Student: The target is a plastocyanin/azurin family copper-binding protein from Pseudomonadota: MLNKSITIFIAFLLSLSASANEMANVSIKKFEFIPKEITVKKGTKIRWTNNEKRQYHNVWFEEQGVPEPDYFFPEEYFEMEFNEVGTFPYRCGPHPKMTGVVIVTD

The starting nanobody, numbered sequentially, is: EVQLQESGGGLVQAGGSLRLSCAASGSASSIKYMGWYRQAPGKQREVVAVINTDGNAAYVDSVKGRFTISRDNAKNTVYLQMNSLKPEDTAVYYCNVRLGRSASDREWGKGTLVTVSS

Computed backbone of the complex, before any changes:
Amino acid sequence: MLNKSITIFIAFLLSLSASANEMANVSIKKFEFIPKEITVKKGTKIRWTNNEKRQYHNVWFEEQGVPEPDYFFPEEYFEMEFNEVGTFPYRCGPHPKMTGVVIVTD
Amino acid sequence: EVQLQESGGGLVQAGGSLRLSCAASGSASSIKYMGWYRQAPGKQREVVAVINTDGNAAYVDSVKGRFTISRDNAKNTVYLQMNSLKPEDTAVYYCNVRLGRSASDREWGKGTLVTVSS
Repeated sequence: MLNKSITIFIAFLLSLSASANEMANVSIKKFEFIPKEITVKKGTKIRWTNNEKRQYHNVWFEEQGVPEPDYFFPEEYFEMEFNEVGTFPYRCGPHPKMTGVVIVTD
Repeated sequence: EVQLQESGGGLVQAGGSLRLSCAASGSASSIKYMGWYRQAPGKQREVVAVINTDGNAAYVDSVKGRFTISRDNAKNTVYLQMNSLKPEDTAVYYCNVRLGRSASDREWGKGTLVTVSS
């Protein structure tokens, strides 16, 4: 009788610990951003990791009016912190069909 | 801090060859990527070729089959062998190195001019 109550409480606490939102990750492979759409809380840092074997990419928030950034190569990452609520579409500069979106919530 | 010294630029006739070198010195413990970018007058700087510590290389399409990148890990030196040069290859060539996994952790050389005459 005692074991059921303890197990439920521990599982609930472990689930809360696993949901920390200080860093989020997007993987790049096969000319895709994975996940294509990511939702994060304001203040989250997102890391894009290039998991291709031989292809360079970038993360360009073109609709924000910023210049195309430099590339990152296989095994490298690019990071950005998101401090404004909103919806931020992006793409790879050299690969216009490679698109993604960051959704920032309170 | 890492310092980059480029050499091998110059004037060459179309169809000719040049070999660029870039030696990295300073306090870098490991350089993951070494590479070459170029910038022609009035154009954006573009990647030409990059190579990792295992010798895996990538090239922009316009130089494939004509240019070969290589590196000597013991000397922290990257080379660009440029064959079958065309006037459109005329540019300042910049050495670039990546000091870690973050793409922002990088250094640039001062550049070396390559002029290809017709």

Tutor: Every structure and effect on binding here is computed, and nothing is measured.

Student: Is changing the binder's serine 102 to tyrosine and alanine 103 to valine harmful or helpful?

Tutor: Harmful, the predictions say. In the starting CDR3 loop, Ser102 rests against target Tyr77, while Ala103 touches target Phe72 and pairs backbones with Tyr77. The mutant has no reliably placed complex, so the cause is unclear.

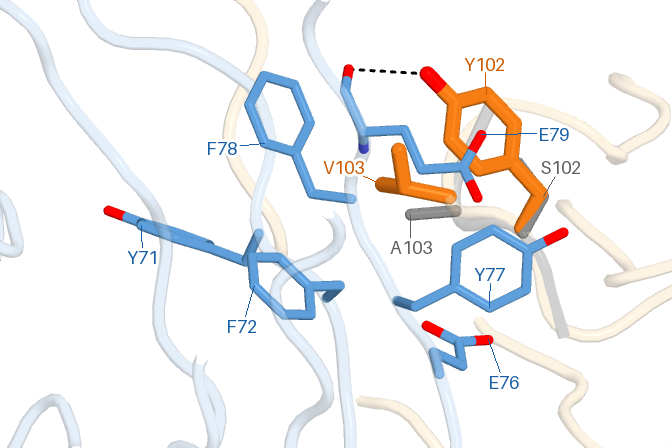
Serine 102 to tyrosine and alanine 103 to valine near target Phe72 and Tyr77, with old side chains gray, new ones orange and target residues blue. Here and below, any dashes link polar atoms that lie close in one sampled model; the description keeps to bonds found in a majority of the models.

Student: Explain how asparagine 56 to aspartate with alanine 58 to isoleucine changes binding.

Tutor: It greatly boosts predicted binding. In CDR2, Asn56 had no stable contact and Ala58 only grazed target Arg54. Now Asp56 forms a salt bridge with that arginine, and Ile58 lies against target Arg54, Gln55, Tyr56 and Pro74. Charge pairing and added hydrophobic surface could both contribute. This becomes the working design.

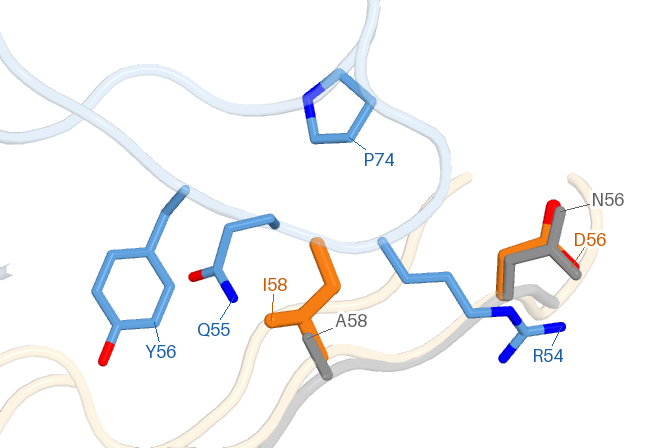
Asparagine 56 to aspartate and alanine 58 to isoleucine, with target Arg54, Gln55, Tyr56 and Pro74.

Student: Tell me if arginine 98 to valine with alanine 103 to asparagine compromises binding.

Tutor: Yes, predicted binding is severely compromised. Arg98 in CDR3 bridges the target's acidic Asp70 and Glu76, hydrogen-bonds to its Tyr71 backbone and leans on its Phe73. Valine merely brushes Glu76, and framework Tyr37 loses Asp70 too. Asn103 keeps the backbone pairing and adds target Phe78, so losing arginine seems the likelier cause.

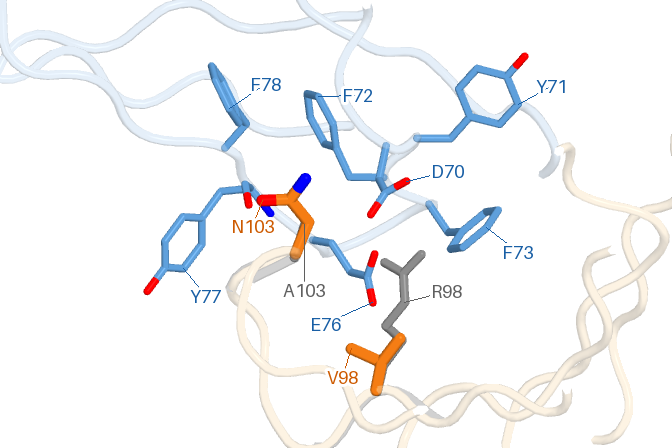
Arginine 98 to valine and alanine 103 to asparagine, with target Asp70, Phe72, Glu76 and Phe78.

Student: Would isoleucine 58 to phenylalanine with arginine 98 to lysine be considered affinity-maturing?

Tutor: No, it sharply erodes predicted affinity. Phe58 trades target Gln55 for Phe73. Lys98 still pairs with target Glu76 but loses Asp70, Tyr71 and Phe73. Its single amine probably cannot span the partners that arginine's broad guanidinium group reaches.

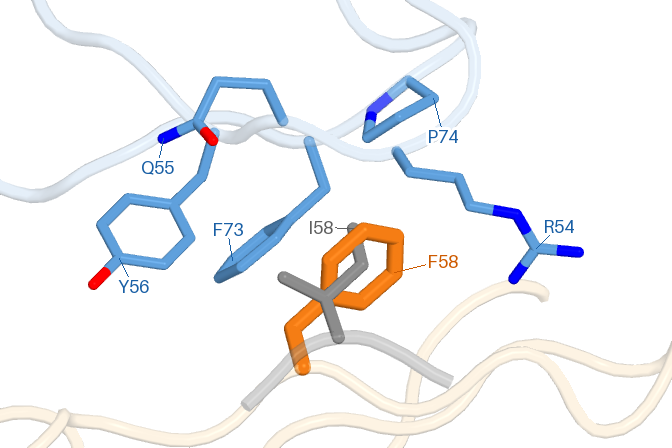
Isoleucine 58 to phenylalanine, with target Arg54, Gln55, Tyr56, Phe73 and Pro74.

Student: What affinity change is expected for arginine 98 to asparagine with arginine 101 to tyrosine?

Tutor: A predicted decrease. Short, neutral Asn98 offers only a hydrogen bond to target Glu76. Tyr101 keeps the backbone pairing with target Tyr77, but replaces a hydrogen bond to the target's Glu75 backbone with packing. Binder Arg106 picks up target Tyr71 and Glu76, apparently without making up the loss.

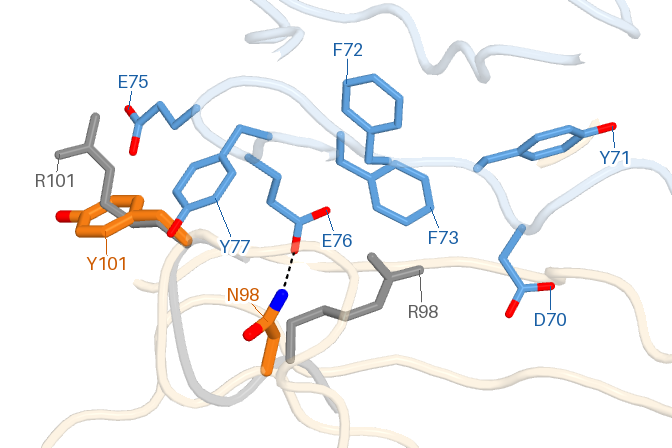
Arginine 98 to asparagine and arginine 101 to tyrosine, with target Asp70, Glu75, Glu76 and Tyr77.

Student: Is arginine 98 to asparagine with arginine 101 to isoleucine harmful or helpful?

Tutor: Very harmful, by prediction. Asn98 again reaches only target Glu76, while Ile101 holds target Tyr77 but loses Glu75. Only position 101 differs from the previous mutant, so tyrosine's contact with Glu75 may have softened that decline.

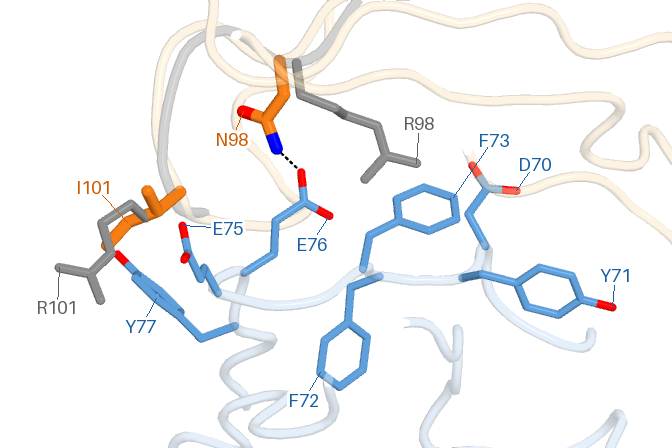
Arginine 98 to asparagine and arginine 101 to isoleucine, with target Asp70, Glu75, Glu76 and Tyr77.

Student: How do tyrosine 33 to phenylalanine, valine 50 to threonine and isoleucine 58 to valine change binding?

Tutor: They badly erode modelled binding. Without its hydroxyl, CDR1 residue 33 cannot hydrogen-bond to the target's Pro74 backbone, and it leaves target Phe73. Thr50 still touches that ring but is more polar, and Val58 loses target Gln55 and Tyr56. Even the unchanged Arg98 loses target Asp70, Tyr71 and Phe73, suggesting these positions support one another.

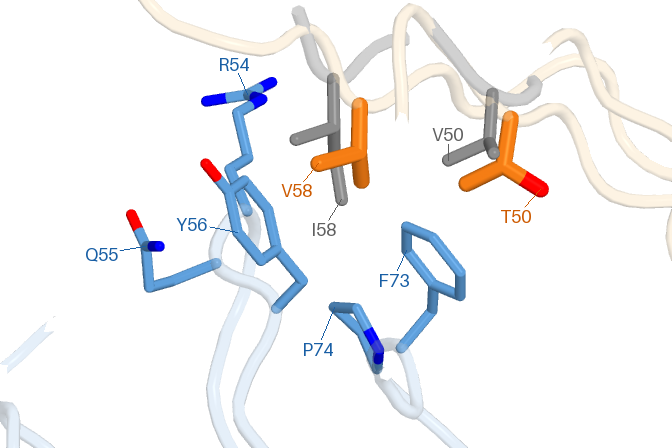
Valine 50 to threonine and isoleucine 58 to valine, with target Gln55, Tyr56, Phe73 and Pro74.

Student: Does glycine 100 to aspartate with serine 102 to arginine compromise binding?

Tutor: Yes, in the model. Arg102 stays on target Tyr77 and gains a salt bridge with target Glu79. Asp100, like glycine, only skims target Glu76. Negative charge beside that acid may be unwelcome, but the contacts don't settle it.

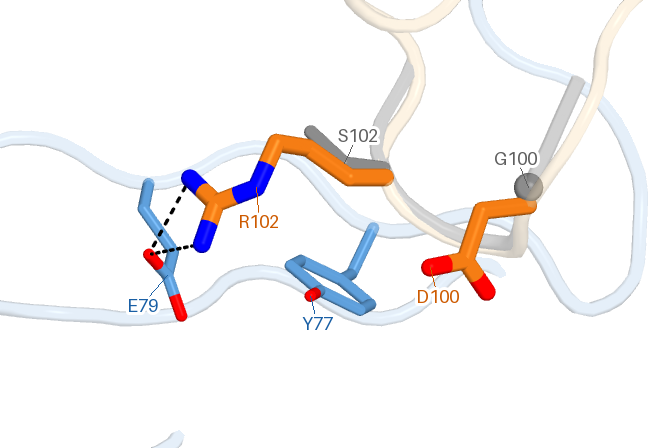
Glycine 100 to aspartate and serine 102 to arginine, with target Tyr77 and Glu79.

Student: Would alanine 57 to glutamate, arginine 98 to lysine and arginine 101 to glutamine mature affinity?

Tutor: No, predicted affinity falls steeply. Glu57, like alanine, hardly meets target Arg54, and Gln101 keeps target Tyr77 but loses Glu75. Lys98 retains only target Phe73. Both of that position's salt bridges vanish, plausibly the main cost.

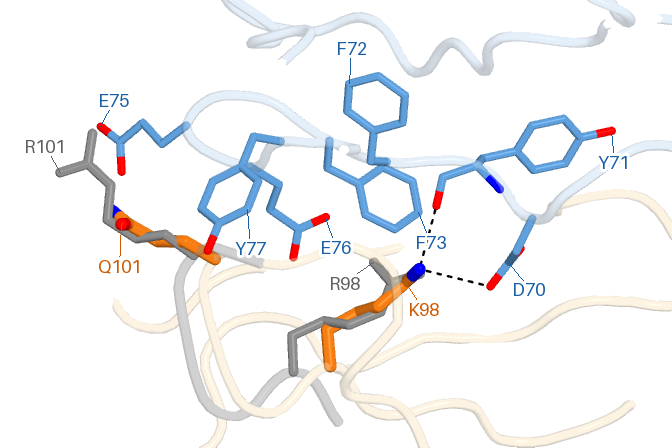
Arginine 98 to lysine and arginine 101 to glutamine, with target Asp70, Phe73, Glu75 and Glu76.

Student: What is the expected affinity change for arginine 101 to isoleucine with alanine 103 to valine?

Tutor: A computed decrease. Both keep their backbone bonds to target Tyr77. Ile101 loses the hydrogen bond to target Glu75, while Val103 adds target Phe78 to its Phe72 contact. Extra packing here brings no net benefit.

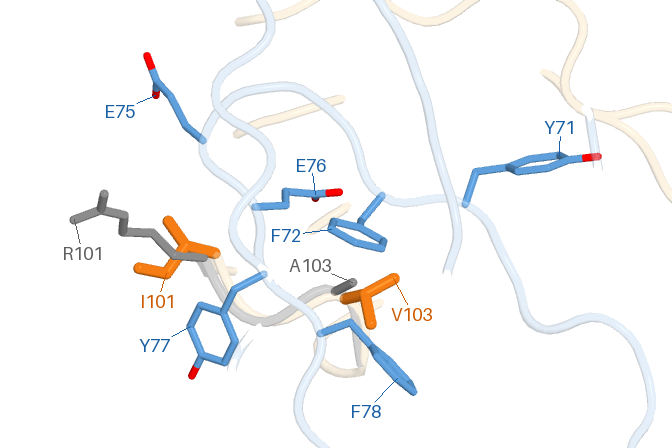
Arginine 101 to isoleucine and alanine 103 to valine, with target Phe72, Glu75, Tyr77 and Phe78.

Student: Is arginine 98 to lysine with glycine 100 to leucine harmful or helpful?

Tutor: Strongly harmful, as modelled. Lys98 holds target Phe73 and Glu76 but misses Asp70 and Tyr71, and Leu100 finds no lasting partner. Positive charge alone again seems insufficient at 98.

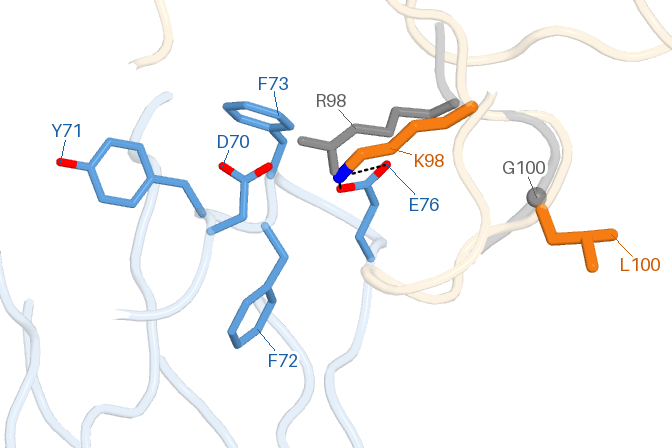
Arginine 98 to lysine and glycine 100 to leucine, with target Asp70, Tyr71, Phe73 and Glu76.

Student: Explain how arginine 101 to asparagine with serine 102 to valine changes binding.

Tutor: It erodes predicted binding. Both residues still sit against target Tyr77. Asn101 loses the bond to target Glu75, but its effect cannot be separated from that of the more hydrophobic valine.

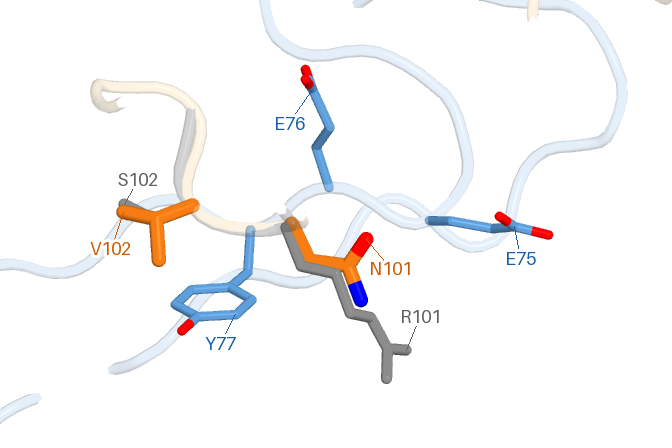
Arginine 101 to asparagine and serine 102 to valine, with target Glu75 and Tyr77.

Student: Tell me if isoleucine 58 to leucine with glycine 100 to arginine compromises binding.

Tutor: Yes, it is predicted to. Leucine matches isoleucine in size but branches differently, and it loses target Tyr56, so shape may matter. Arg100 remains at the fringe of target Glu76 without forming a salt bridge.

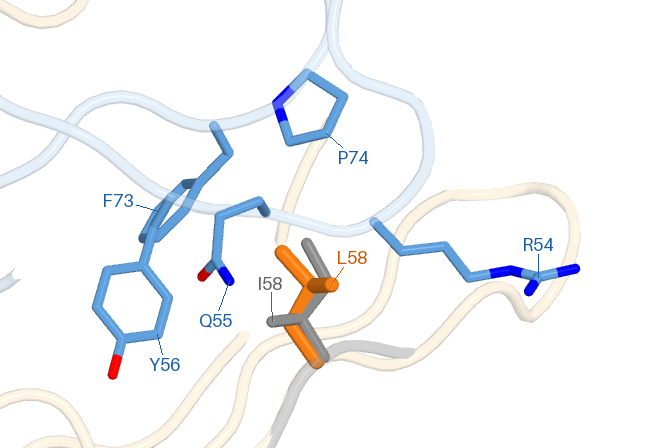
Isoleucine 58 to leucine, with target Arg54, Gln55, Tyr56 and Pro74.

Student: Would tyrosine 59 to methionine with arginine 101 to proline count as affinity-maturing?

Tutor: No, predicted affinity stays about flat, so the working design stands. Neither residue at 59 engages the target. Pro101 loses target Glu75 but keeps its packing and backbone bond with target Tyr77, presumably through its carbonyl. The Glu75 bond therefore looks dispensable, and is a doubtful explanation for earlier declines.

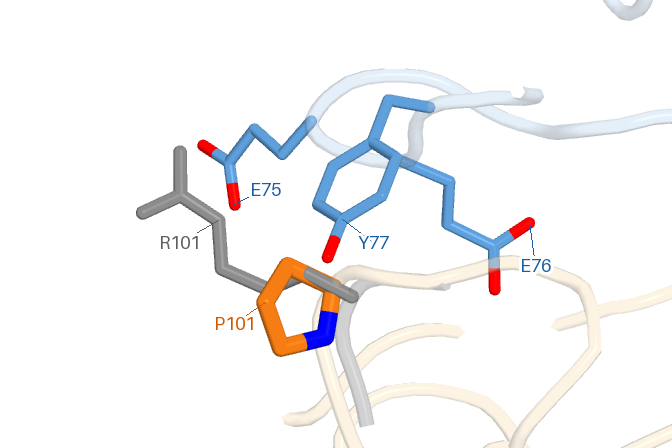
Arginine 101 to proline, with target Glu75, Glu76 and Tyr77.

Student: What affinity change is expected for lysine 32 to arginine with arginine 106 to lysine?

Tutor: A predicted increase. Lys32 in CDR1 had no regular partner, whereas Arg32 forms a salt bridge with target Glu75. Lys106 packs less against target Asp70 but keeps that salt bridge. The added charge pair may explain the gain. Both mutations enter the working design.

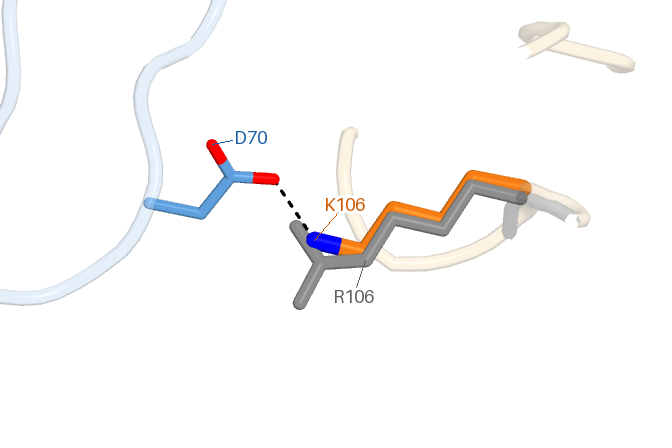
Arginine 106 to lysine, with target Asp70.

Student: Are aspartate 54 to alanine, alanine 57 to proline and glycine 100 to serine harmful or helpful together?

Tutor: Helpful in the predictions, though the contacts hardly explain why. Binder position 54 still has no stable contact, Pro57 only grazes target Arg54, and Ser100 only grazes target Glu76. Binder Tyr33 regains packing on target Pro74, while Asp56 loses its salt bridge and Ile58 loses target Gln55. Stiffer loops or less negative charge might help. All three join the working design.

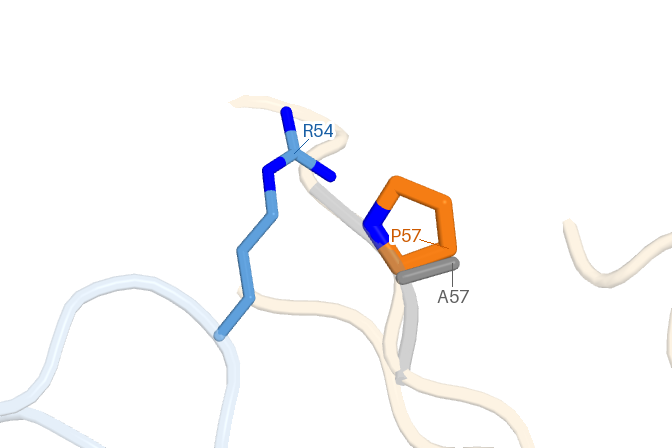
Alanine 57 to proline, with target Arg54.

Student: How do tyrosine 33 to glycine, isoleucine 58 to threonine and arginine 98 to lysine change binding?

Tutor: They greatly erode computed binding. Gly33 abandons target Phe73, Pro74 and Glu76. Thr58 loses target Tyr56 and Pro74 while picking up Phe73, and Lys98 keeps only target Glu76. Binder Tyr37 also lets go of target Asp70. The losses probably add up.

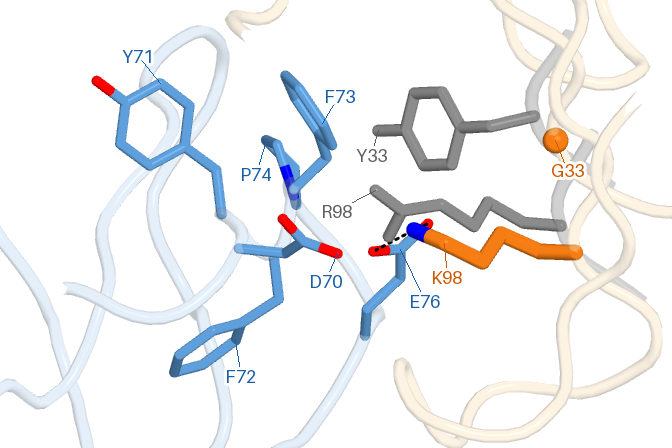
Tyrosine 33 to glycine and arginine 98 to lysine, with target Asp70, Phe73, Pro74 and Glu76.

Student: Which design comes out best overall?

Tutor: The working design with Arg32, Ala54, Asp56, Pro57, Ile58, Ser100 and Lys106. It is predicted to bind far better than the start, with a confidently modelled interface: EVQLQESGGGLVQAGGSLRLSCAASGSASSIRYMGWYRQAPGKQREVVAVINTAGDPIYVDSVKGRFTISRDNAKNTVYLQMNSLKPEDTAVYYCNVRLSRSASDKEWGKGTLVTVSS

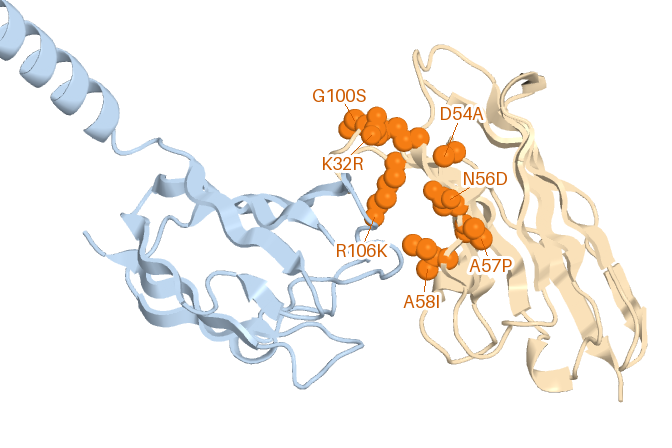
The final complex, with the target pale blue, the binder pale orange and side chains that differ from the start as orange spheres.

Student: What does this target want from a binder?

Tutor: The predictions favor positive charges placed to meet its acids: Arg98 between target Asp70 and Glu76, Arg32 at Glu75, and Lys106 at Asp70. They favor Tyr33 and Tyr37 for both packing and hydrogen bonds, Val47 and Val50 against target Phe73, and Ile58 against target Arg54, Tyr56 and Pro74. In CDR3, positions 101 and 103 pair backbones with target Tyr77. Position 101 tolerates proline, while small residues appear preferable at 100, 102 and 103.

The mutations came in groups, so individual roles remain inferences. Still, the predictions argue against replacing Arg98, even with lysine, against removing Tyr33's hydroxyl or ring, against reshaping Ile58, and against adding bulk or charge at position 100.